# Antibody substitutions at the interface with a PadR-like regulator

The target is a PadR-like family transcriptional regulator from Deinococcus.

Target sequence: MPPRMTPQTIAVLLALAQDFDHDHYGFDLLRQTGLQSGTVYPALIRLETHGLVRHFWEEIDPTQAGRPRRRLYRLTASGIELARQLQGRQTGQGVGALA

Starting antibody Fv, with VH and VL each numbered sequentially: VH: EVQLVQSGPELKKPGASVKVSCKASGYTSTGYIMNWVRQAPGQGLEWMGWIRVHNGKPTYADDFKGRFVFSLDTSVSTAYLQISSLKAEDTAVYYCERYFRSSNWGQGTLVTVSS VL: DIQVTQSPSSLSASVGDRVTITCITSTDIVSFVNWYQQKPGKVPKLLISGFNKLQPGVPSRFSGSGSGTDFTLTISSLQPEDVATYYCLQRSPTLYTFGQGTKVEIK

Computed backbone of the complex, before any changes:
Amino acid sequence: MPPRMTPQTIAVLLALAQDFDHDHYGFDLLRQTGLQSGTVYPALIRLETHGLVRHFWEEIDPTQAGRPRRRLYRLTASGIELARQLQGRQTGQGVGALA
Amino acid sequence: EVQLVQSGPELKKPGASVKVSCKASGYTSTGYIMNWVRQAPGQGLEWMGWIRVHNGKPTYADDFKGRFVFSLDTSVSTAYLQISSLKAEDTAVYYCERYFRSSNWGQGTLVTVSS
Amino acid sequence: DIQVTQSPSSLSASVGDRVTITCITSTDIVSFVNWYQQKPGKVPKLLISGFNKLQPGVPSRFSGSGSGTDFTLTISSLQPEDVATYYCLQRSPTLYTFGQGTKVEIK
């Protein structure tokens, strides 16, 4: 079941879908969408809660790297399918219409 | 700005091994995959598989499970393709390719397997 | 593995002609198609990425269309510099598959 989608959440979803086969840092998504962290990270949480995005942790040792592991994000199969459907409807349609 | 520079051409005998390198520069992210693509003389492009850069985990197309091994050395930003037990039909140009925002191709490495 | 059938395998057309190349995938699950151009002796160049997105610097006479299992690359007015082999690449979360290529020539 797709969630109701704000324009900002759709923008994050479509940014992930452009490179659906890659793992994305949140900061790459900020850069790619032009949205602020206070918008992108809640959108990622919402997408993940609805099974459209999964996160993965970097495979580094935080103690040896001297920094915490960062989250990487990737669309699930459901997320990719929703992005494909939204691509077919992107002109002139209201956001969140799939709910 | 992003460059992939591959090692030079190789001439090998059947049964030998070869290791092709692909050095990446201009990258600031490790979230991408590196693809390997084969093109035999006069033939089309064949996707061989990819390797995920942040964890070094490879995925191989079915026809390339076995003698073909992808690896990374992150200390020098280099991906490797190793082919063991070379056969004449392995004669091809081997490309590395990365798609992240744009598509970047290495220049190709000709591997020739001849008696 | 996913099968990808590209047609035609070759074509010959006049300058100014509309050219279409089709790419049909064996499954309609979550597939996107990239289109590549390879001129003789050169590395492939990405023309169209997923969502039929034209890449920067690619002439607007190139366009992609289709979804599901049927995808089309169109050259609205063929030019001499478009002589090349064109490949579709089916992309999925687990594997990629190239079509066999379409060689485009000028009459």

All structures and binding effects described here are predicted by computation, and none has been measured.

## CDR-H1 and CDR-L1

The first step, VH T30G, leaves predicted binding about the same. In the starting design, this CDR-H1 threonine hydrogen bonds to target Tyr25, whereas glycine only grazes that residue. The bond therefore seems to contribute little. The starting design remains the parent, meaning the best design so far, on which the next substitution is made.

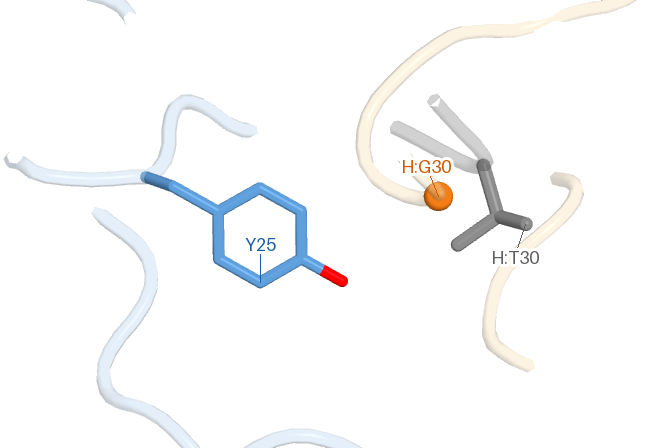
VH T30G beside target Tyr25, with the old side chain in gray, the new one in orange and target residues in blue. In every panel, a dashed line is a polar contact in that particular model; the text goes by what most predictions agree on, which may be fewer bonds.

VL V30L, in CDR-L1, is expected to have little effect on affinity. Valine lightly contacts target Ile80, and the longer leucine also brushes Glu81 and Arg84. VL Asp28 gains a salt bridge to target Arg84 and VL Ser31 settles against target Phe20, but VL Phe32 loses its packing with target Phe20 and Ile80. These changes may cancel, and valine stays.

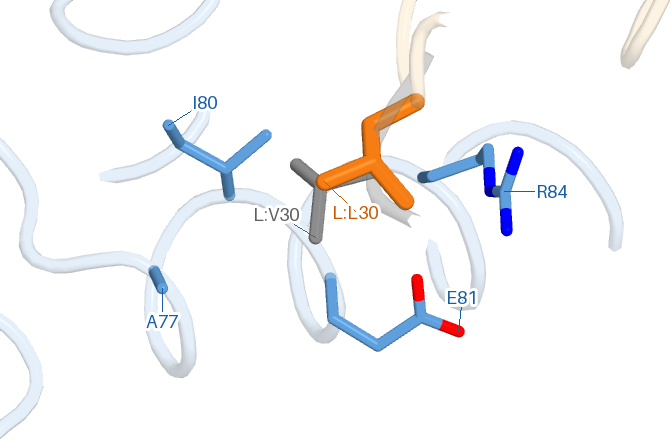
VL V30L with target Ala77, Ile80, Glu81 and Arg84.

## CDR-H2 and CDR-L2

With VH R52Y, predicted binding is weaker. The CDR-H2 arginine hydrogen bonds to the backbone of target Asp21 and forms a salt bridge with Asp23, although it lies near the target's positive Arg74. Tyrosine rests against target Asp23 and hydrogen bonds to it, while VH His54 loses its own bond to that residue. A neutral ring appears to suit this acidic loop less well than a flexible, positive side chain, so arginine is kept.

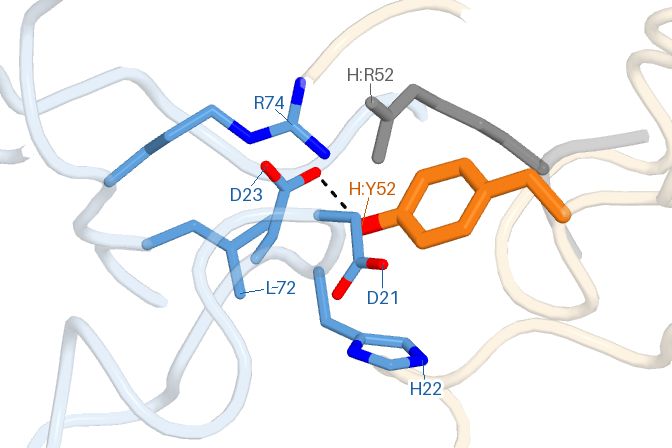
VH R52Y among target Asp21, His22, Asp23, Leu72 and Arg74.

VL F51A is inferior to the parent by the score. This CDR-L2 phenylalanine lies against the target's helical residues Ala17, Gln18, Ala83 and Gln87, and its backbone hydrogen bonds to Gln87. Alanine holds no lasting contact. The pose shifts, and VH Thr30, VH Asn55 and VL Phe32 lose contacts as well. The large ring probably helps seat the antibody, and it is retained.

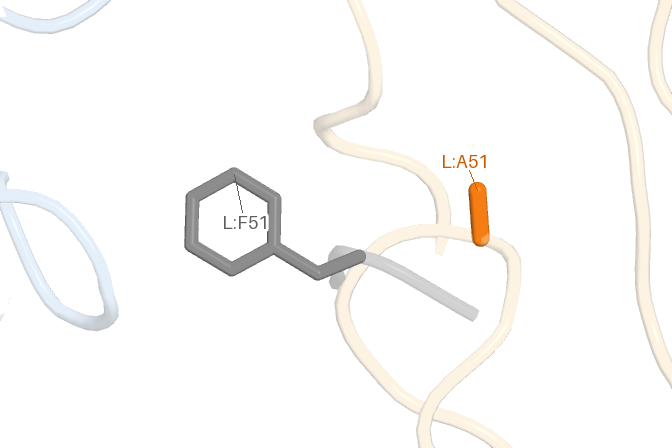
VL F51A, with the parent laid onto the variant's pose.

## CDR-H1 and the target loop around His22

VH I33Q makes no appreciable difference to predicted affinity. Isoleucine packs against target His22 and bonds to it through its own backbone. Glutamine preserves the packing but hydrogen bonds to the backbone of target Asp21 instead. This looks like an even exchange of polar contacts, and the parent stands.

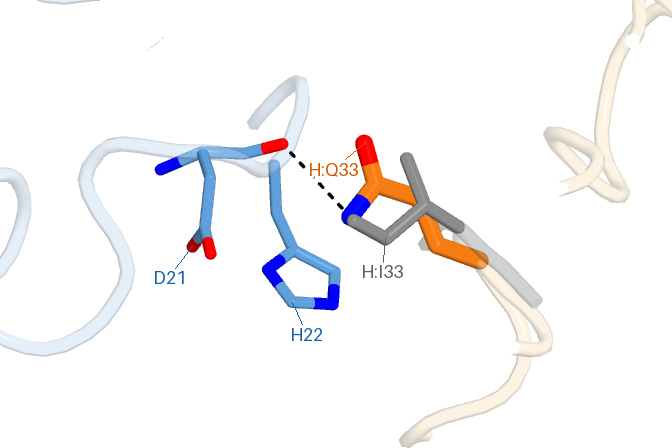
VH I33Q next to target Asp21 and His22.

VH G31T is about level with the parent by the score. Glycine makes a backbone-to-backbone hydrogen bond with target Asp23. Threonine replaces it with packing against target Asp23 and Tyr25, and neighboring VH Thr30 loses its bond to target Tyr25. The added packing may offset the lost bonds, but the substitution is not carried forward.

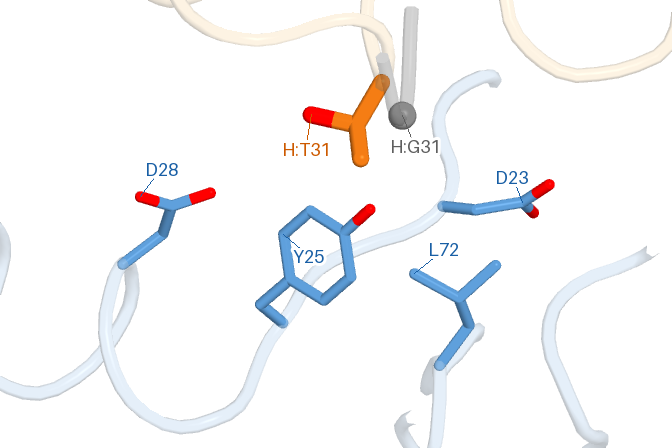
VH G31T with target Asp23, Tyr25, Asp28 and Leu72.

At the same position, VH G31S also leaves expected affinity essentially unchanged. Serine leans on target Tyr25 in place of glycine's backbone bond, and the salt bridge between VH Arg52 and target Asp23 disappears. That this carries no clear cost suggests the bridge alone does not explain the preference for arginine at VH position 52. Glycine stays.

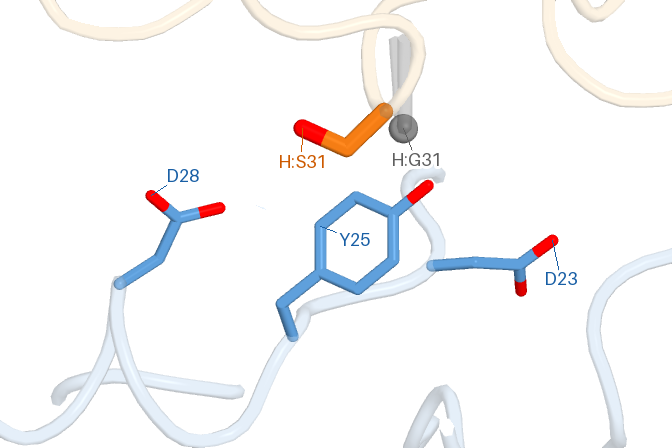
VH G31S with target Asp23, Tyr25 and Asp28.

## CDR-L3 and target Phe20

Predicted binding holds steady with VL P93L. Proline already sits against target Phe20, and leucine extends that nonpolar contact to Ala77 and Ile80. Elsewhere, the backbone of VL Ser31 gains a hydrogen bond to target Arg84, while VL Phe51 loses its packing with target Ala17. Broader contact at one position need not improve the whole interface, and proline remains.

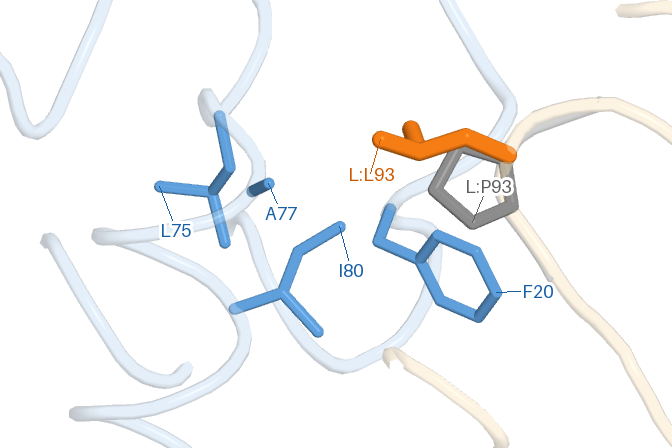
VL P93L near target Phe20, Leu75, Ala77 and Ile80.

VL R91W is expected to reduce affinity greatly. Arginine does two jobs in the parent, packing against target Phe20 and pairing its charge with Asp21. The tryptophan variant cannot be placed reliably on the target, so its contacts are unknown. Loss of the charge and the bulk of a rigid ring are both plausible causes. Arginine is retained.

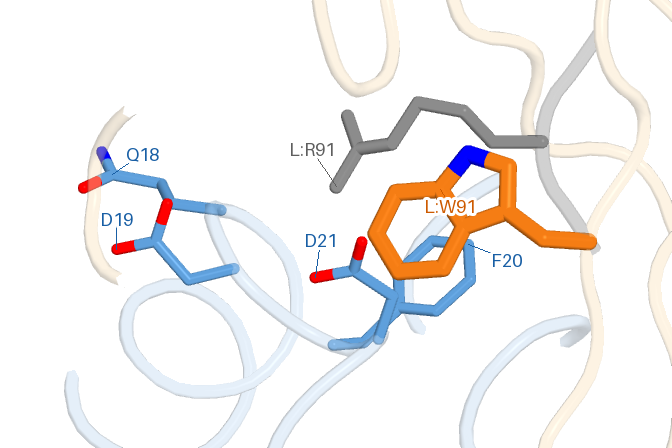
VL R91W with target Gln18, Asp19, Phe20 and Asp21.

## VH near target Tyr25, Glu59 and Ile60

VH K57H, in CDR-H2, is roughly equivalent to the parent by the score. Lysine and histidine each make only glancing contact with target Glu59, so there seems to be little to gain or lose here. Lysine stays.

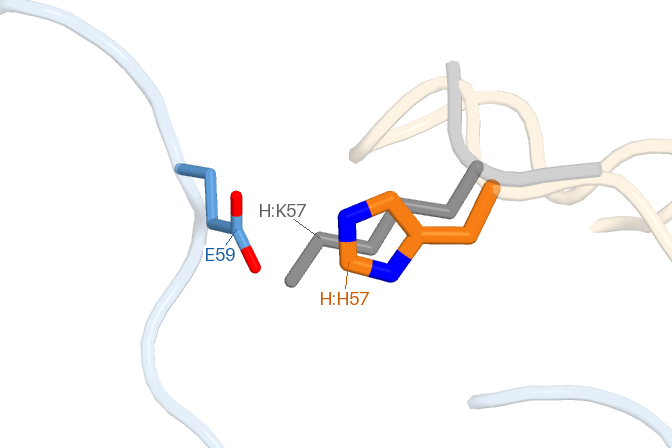
VH K57H beside target Glu59.

VH T30Y is expected to enhance affinity. Where threonine hydrogen bonds to target Tyr25, the new tyrosine bonds to it through its backbone and also packs against target Ile60. The backbone of VL Asp28 gains a bond to target Arg84 as well. Since glycine at VH position 30 is neutral, the benefit plausibly comes from the ring reaching surface that small residues cannot. This variant becomes the parent.

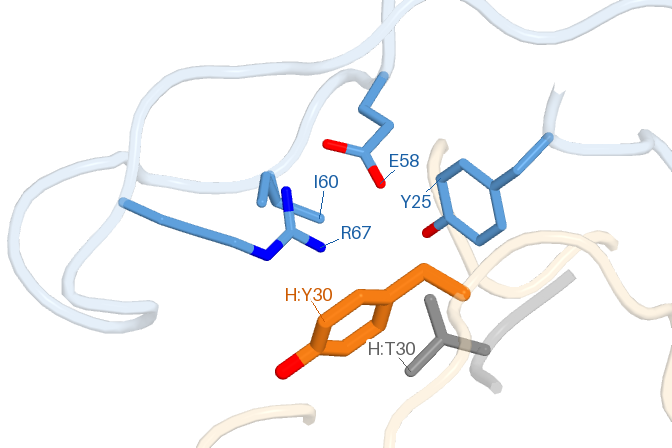
VH T30Y with target Tyr25, Glu58, Ile60 and Arg67.

## CDR-H3 and target Asp19

Predicted binding is stronger with VH R101S. Despite its positive charge, arginine only skims target Asp19, Asp28 and Gln32. Serine hydrogen bonds to target Asp19 and Gln32, and its backbone also bonds to Asp19. A short hydroxyl side chain apparently fits this polar site more closely.

Other contacts rearrange too. VH Ser29 gains a hydrogen bond to target Asp28, and VH Lys57 a salt bridge to target Glu59. VH Tyr30 now packs against target Tyr25, giving up its backbone bond there and its packing with Ile60, while VH Gly31 loses its backbone bond to target Asp23. The new parent carries VH T30Y and R101S.

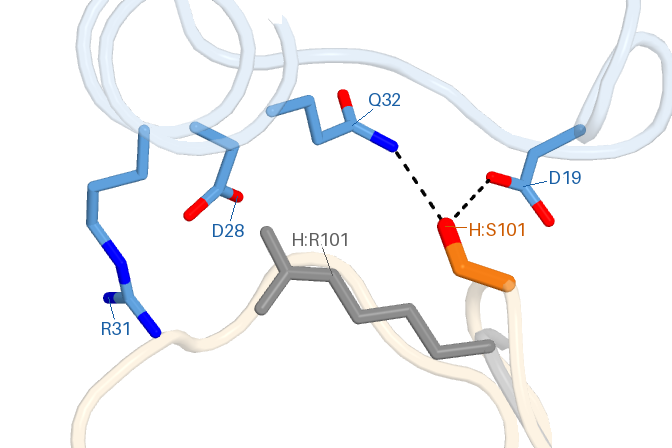
VH R101S among target Asp19, Asp28, Arg31 and Gln32.

## Returning to CDR-H2 and CDR-L2

VH N55I is inferior by the score. In the current parent, asparagine has no persistent target contact, and isoleucine merely brushes target Glu59 and Ile60. These local contacts do not explain the result. The cost may be indirect, since VH Tyr30 loses packing with target Arg67, VH Phe100 loses packing with target Asp28, and VH Ser101 loses its bond to target Gln32. Asparagine is kept.

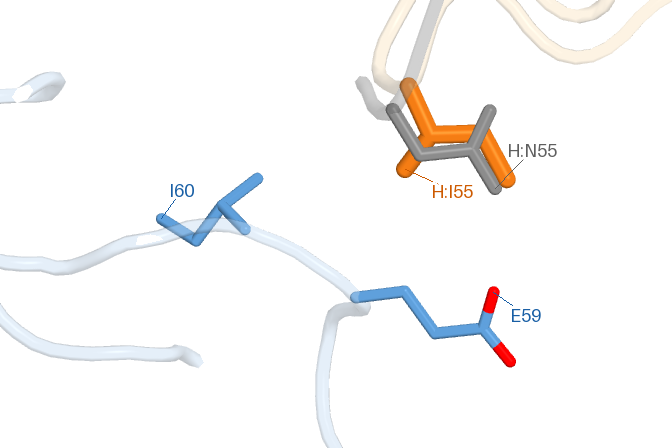
VH N55I near target Glu59 and Ile60.

With VL F51E, predicted binding is far weaker. The parent's phenylalanine covers target Ala17, Gln18, Ala83, Arg84 and Gln87, whereas the glutamate variant yields no trustworthy pose. Like alanine, glutamate removes the ring, and it may add the cost of burying a charge against a partly nonpolar surface. Phenylalanine stays.

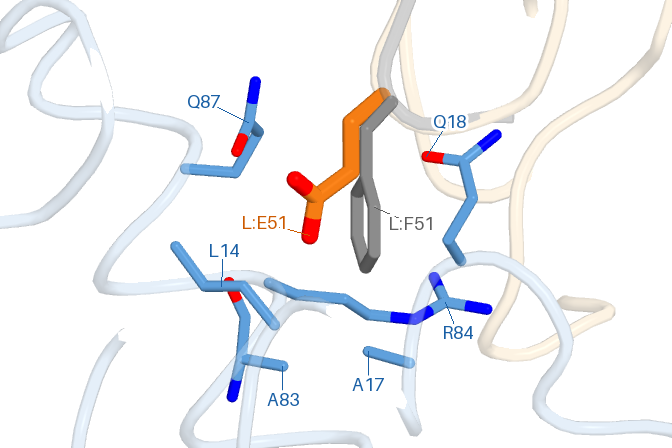
VL F51E laid onto the parent's pose, with target Leu14, Ala17, Gln18, Ala83, Arg84 and Gln87.

## CDR-H1 and CDR-H3 along target Asp19 to Gln32

VH Y32S is expected to reduce affinity. Tyrosine has only marginal contact with target His22, and serine has no stable partner on the target. VH Gly31 and Arg52 regain their interactions with target Asp23, and VH Asn55 again packs against target Glu59. However, VH Lys57 loses its salt bridge to target Glu59, and VH Phe100 its packing with target Asp19. This mixed picture gives no clear cause, though the ring may support the neighboring loops. The parent is unchanged.

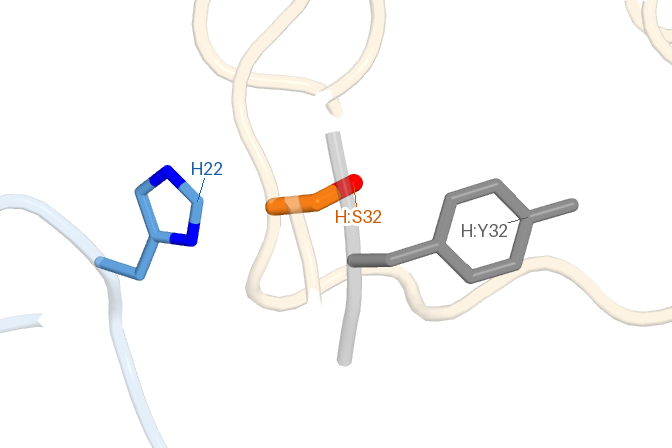
VH Y32S beside target His22.

VH G31D gives weaker predicted binding. In this parent, glycine lightly touches target His22, Asp23, Tyr25 and Asp28. Aspartate packs against target Asp23 and Tyr25 and bonds to the Asp23 backbone, but it also brings its negative charge close to that of Asp23. Uncharged threonine and serine are tolerated, albeit in the starting design, so repulsion is a likelier cause than size. Glycine is retained.

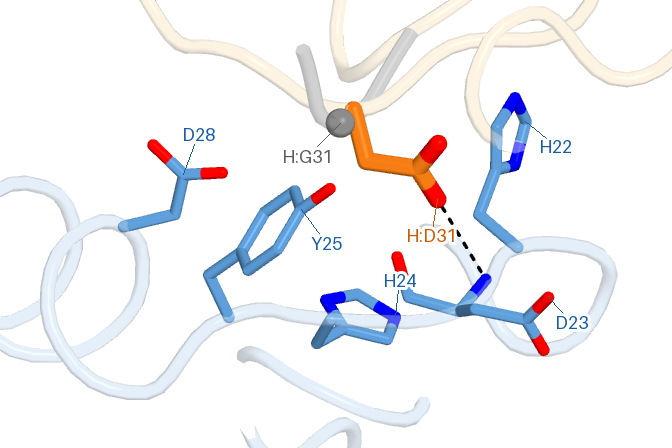
VH G31D with target His22, Asp23, His24, Tyr25 and Asp28.

VH F100Y is superior to the parent by the score. The CDR-H3 phenylalanine nestles against target Asp19, His22, His24 and Asp28. Tyrosine preserves all of this, adds packing with target Gln32 and hydrogen bonds to target His24. The added hydroxyl likely suits a ring site lined with polar residues. The substitution is carried forward.

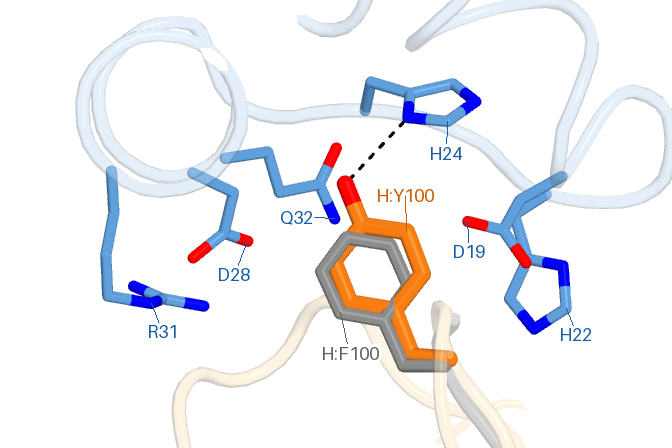
VH F100Y among target Asp19, His22, His24, Asp28, Arg31 and Gln32.

## The whole interface

The best design combines VH T30Y, R101S and F100Y. It is far superior to the starting design by the score, and its interface is predicted with confidence.

Final sequence: VH: EVQLVQSGPELKKPGASVKVSCKASGYTSYGYIMNWVRQAPGQGLEWMGWIRVHNGKPTYADDFKGRFVFSLDTSVSTAYLQISSLKAEDTAVYYCERYYSSSNWGQGTLVTVSS VL: DIQVTQSPSSLSASVGDRVTITCITSTDIVSFVNWYQQKPGKVPKLLISGFNKLQPGVPSRFSGSGSGTDFTLTISSLQPEDVATYYCLQRSPTLYTFGQGTKVEIK

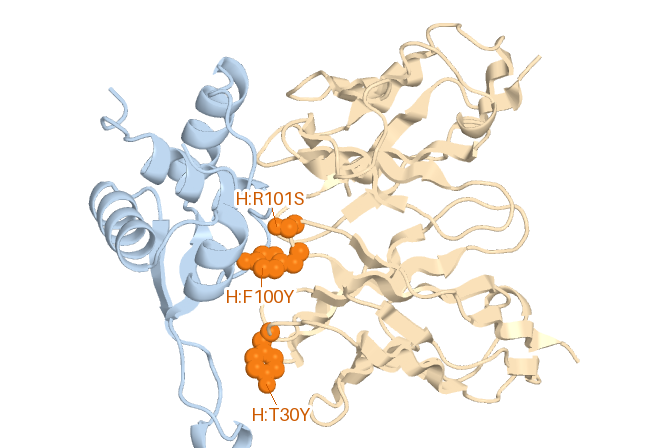
The final complex, with the target in pale blue, the antibody in pale orange and side chains that differ from the start as orange spheres.

The predictions favor a binder that surrounds the target loop from Asp19 to Tyr25 with hydrogen-bonding groups and aromatic rings. Target Asp21 is held by VL Arg91, VL Tyr96 and VH Arg52, and both arginines are preferred to the aromatic replacements tried. VH His54 and Tyr99 contact target Asp23 and His22, respectively, though no step tests them. The favored VH side chains are a tyrosine at 30 against target Tyr25, a hydroxyl-bearing ring at 100 for target His24, and a small hydrogen-bonding residue at 101 for target Asp19 and Gln32. Against the target's helices, the predictions favor a large nonpolar ring at VL position 51.

They disfavor a small or acidic residue in place of that ring, a negative charge at VH position 31 beside target Asp23, and replacing VH Tyr32 with serine or VH Asn55 with isoleucine. Those last two cases suggest that a residue with little direct contact can still matter to predicted binding.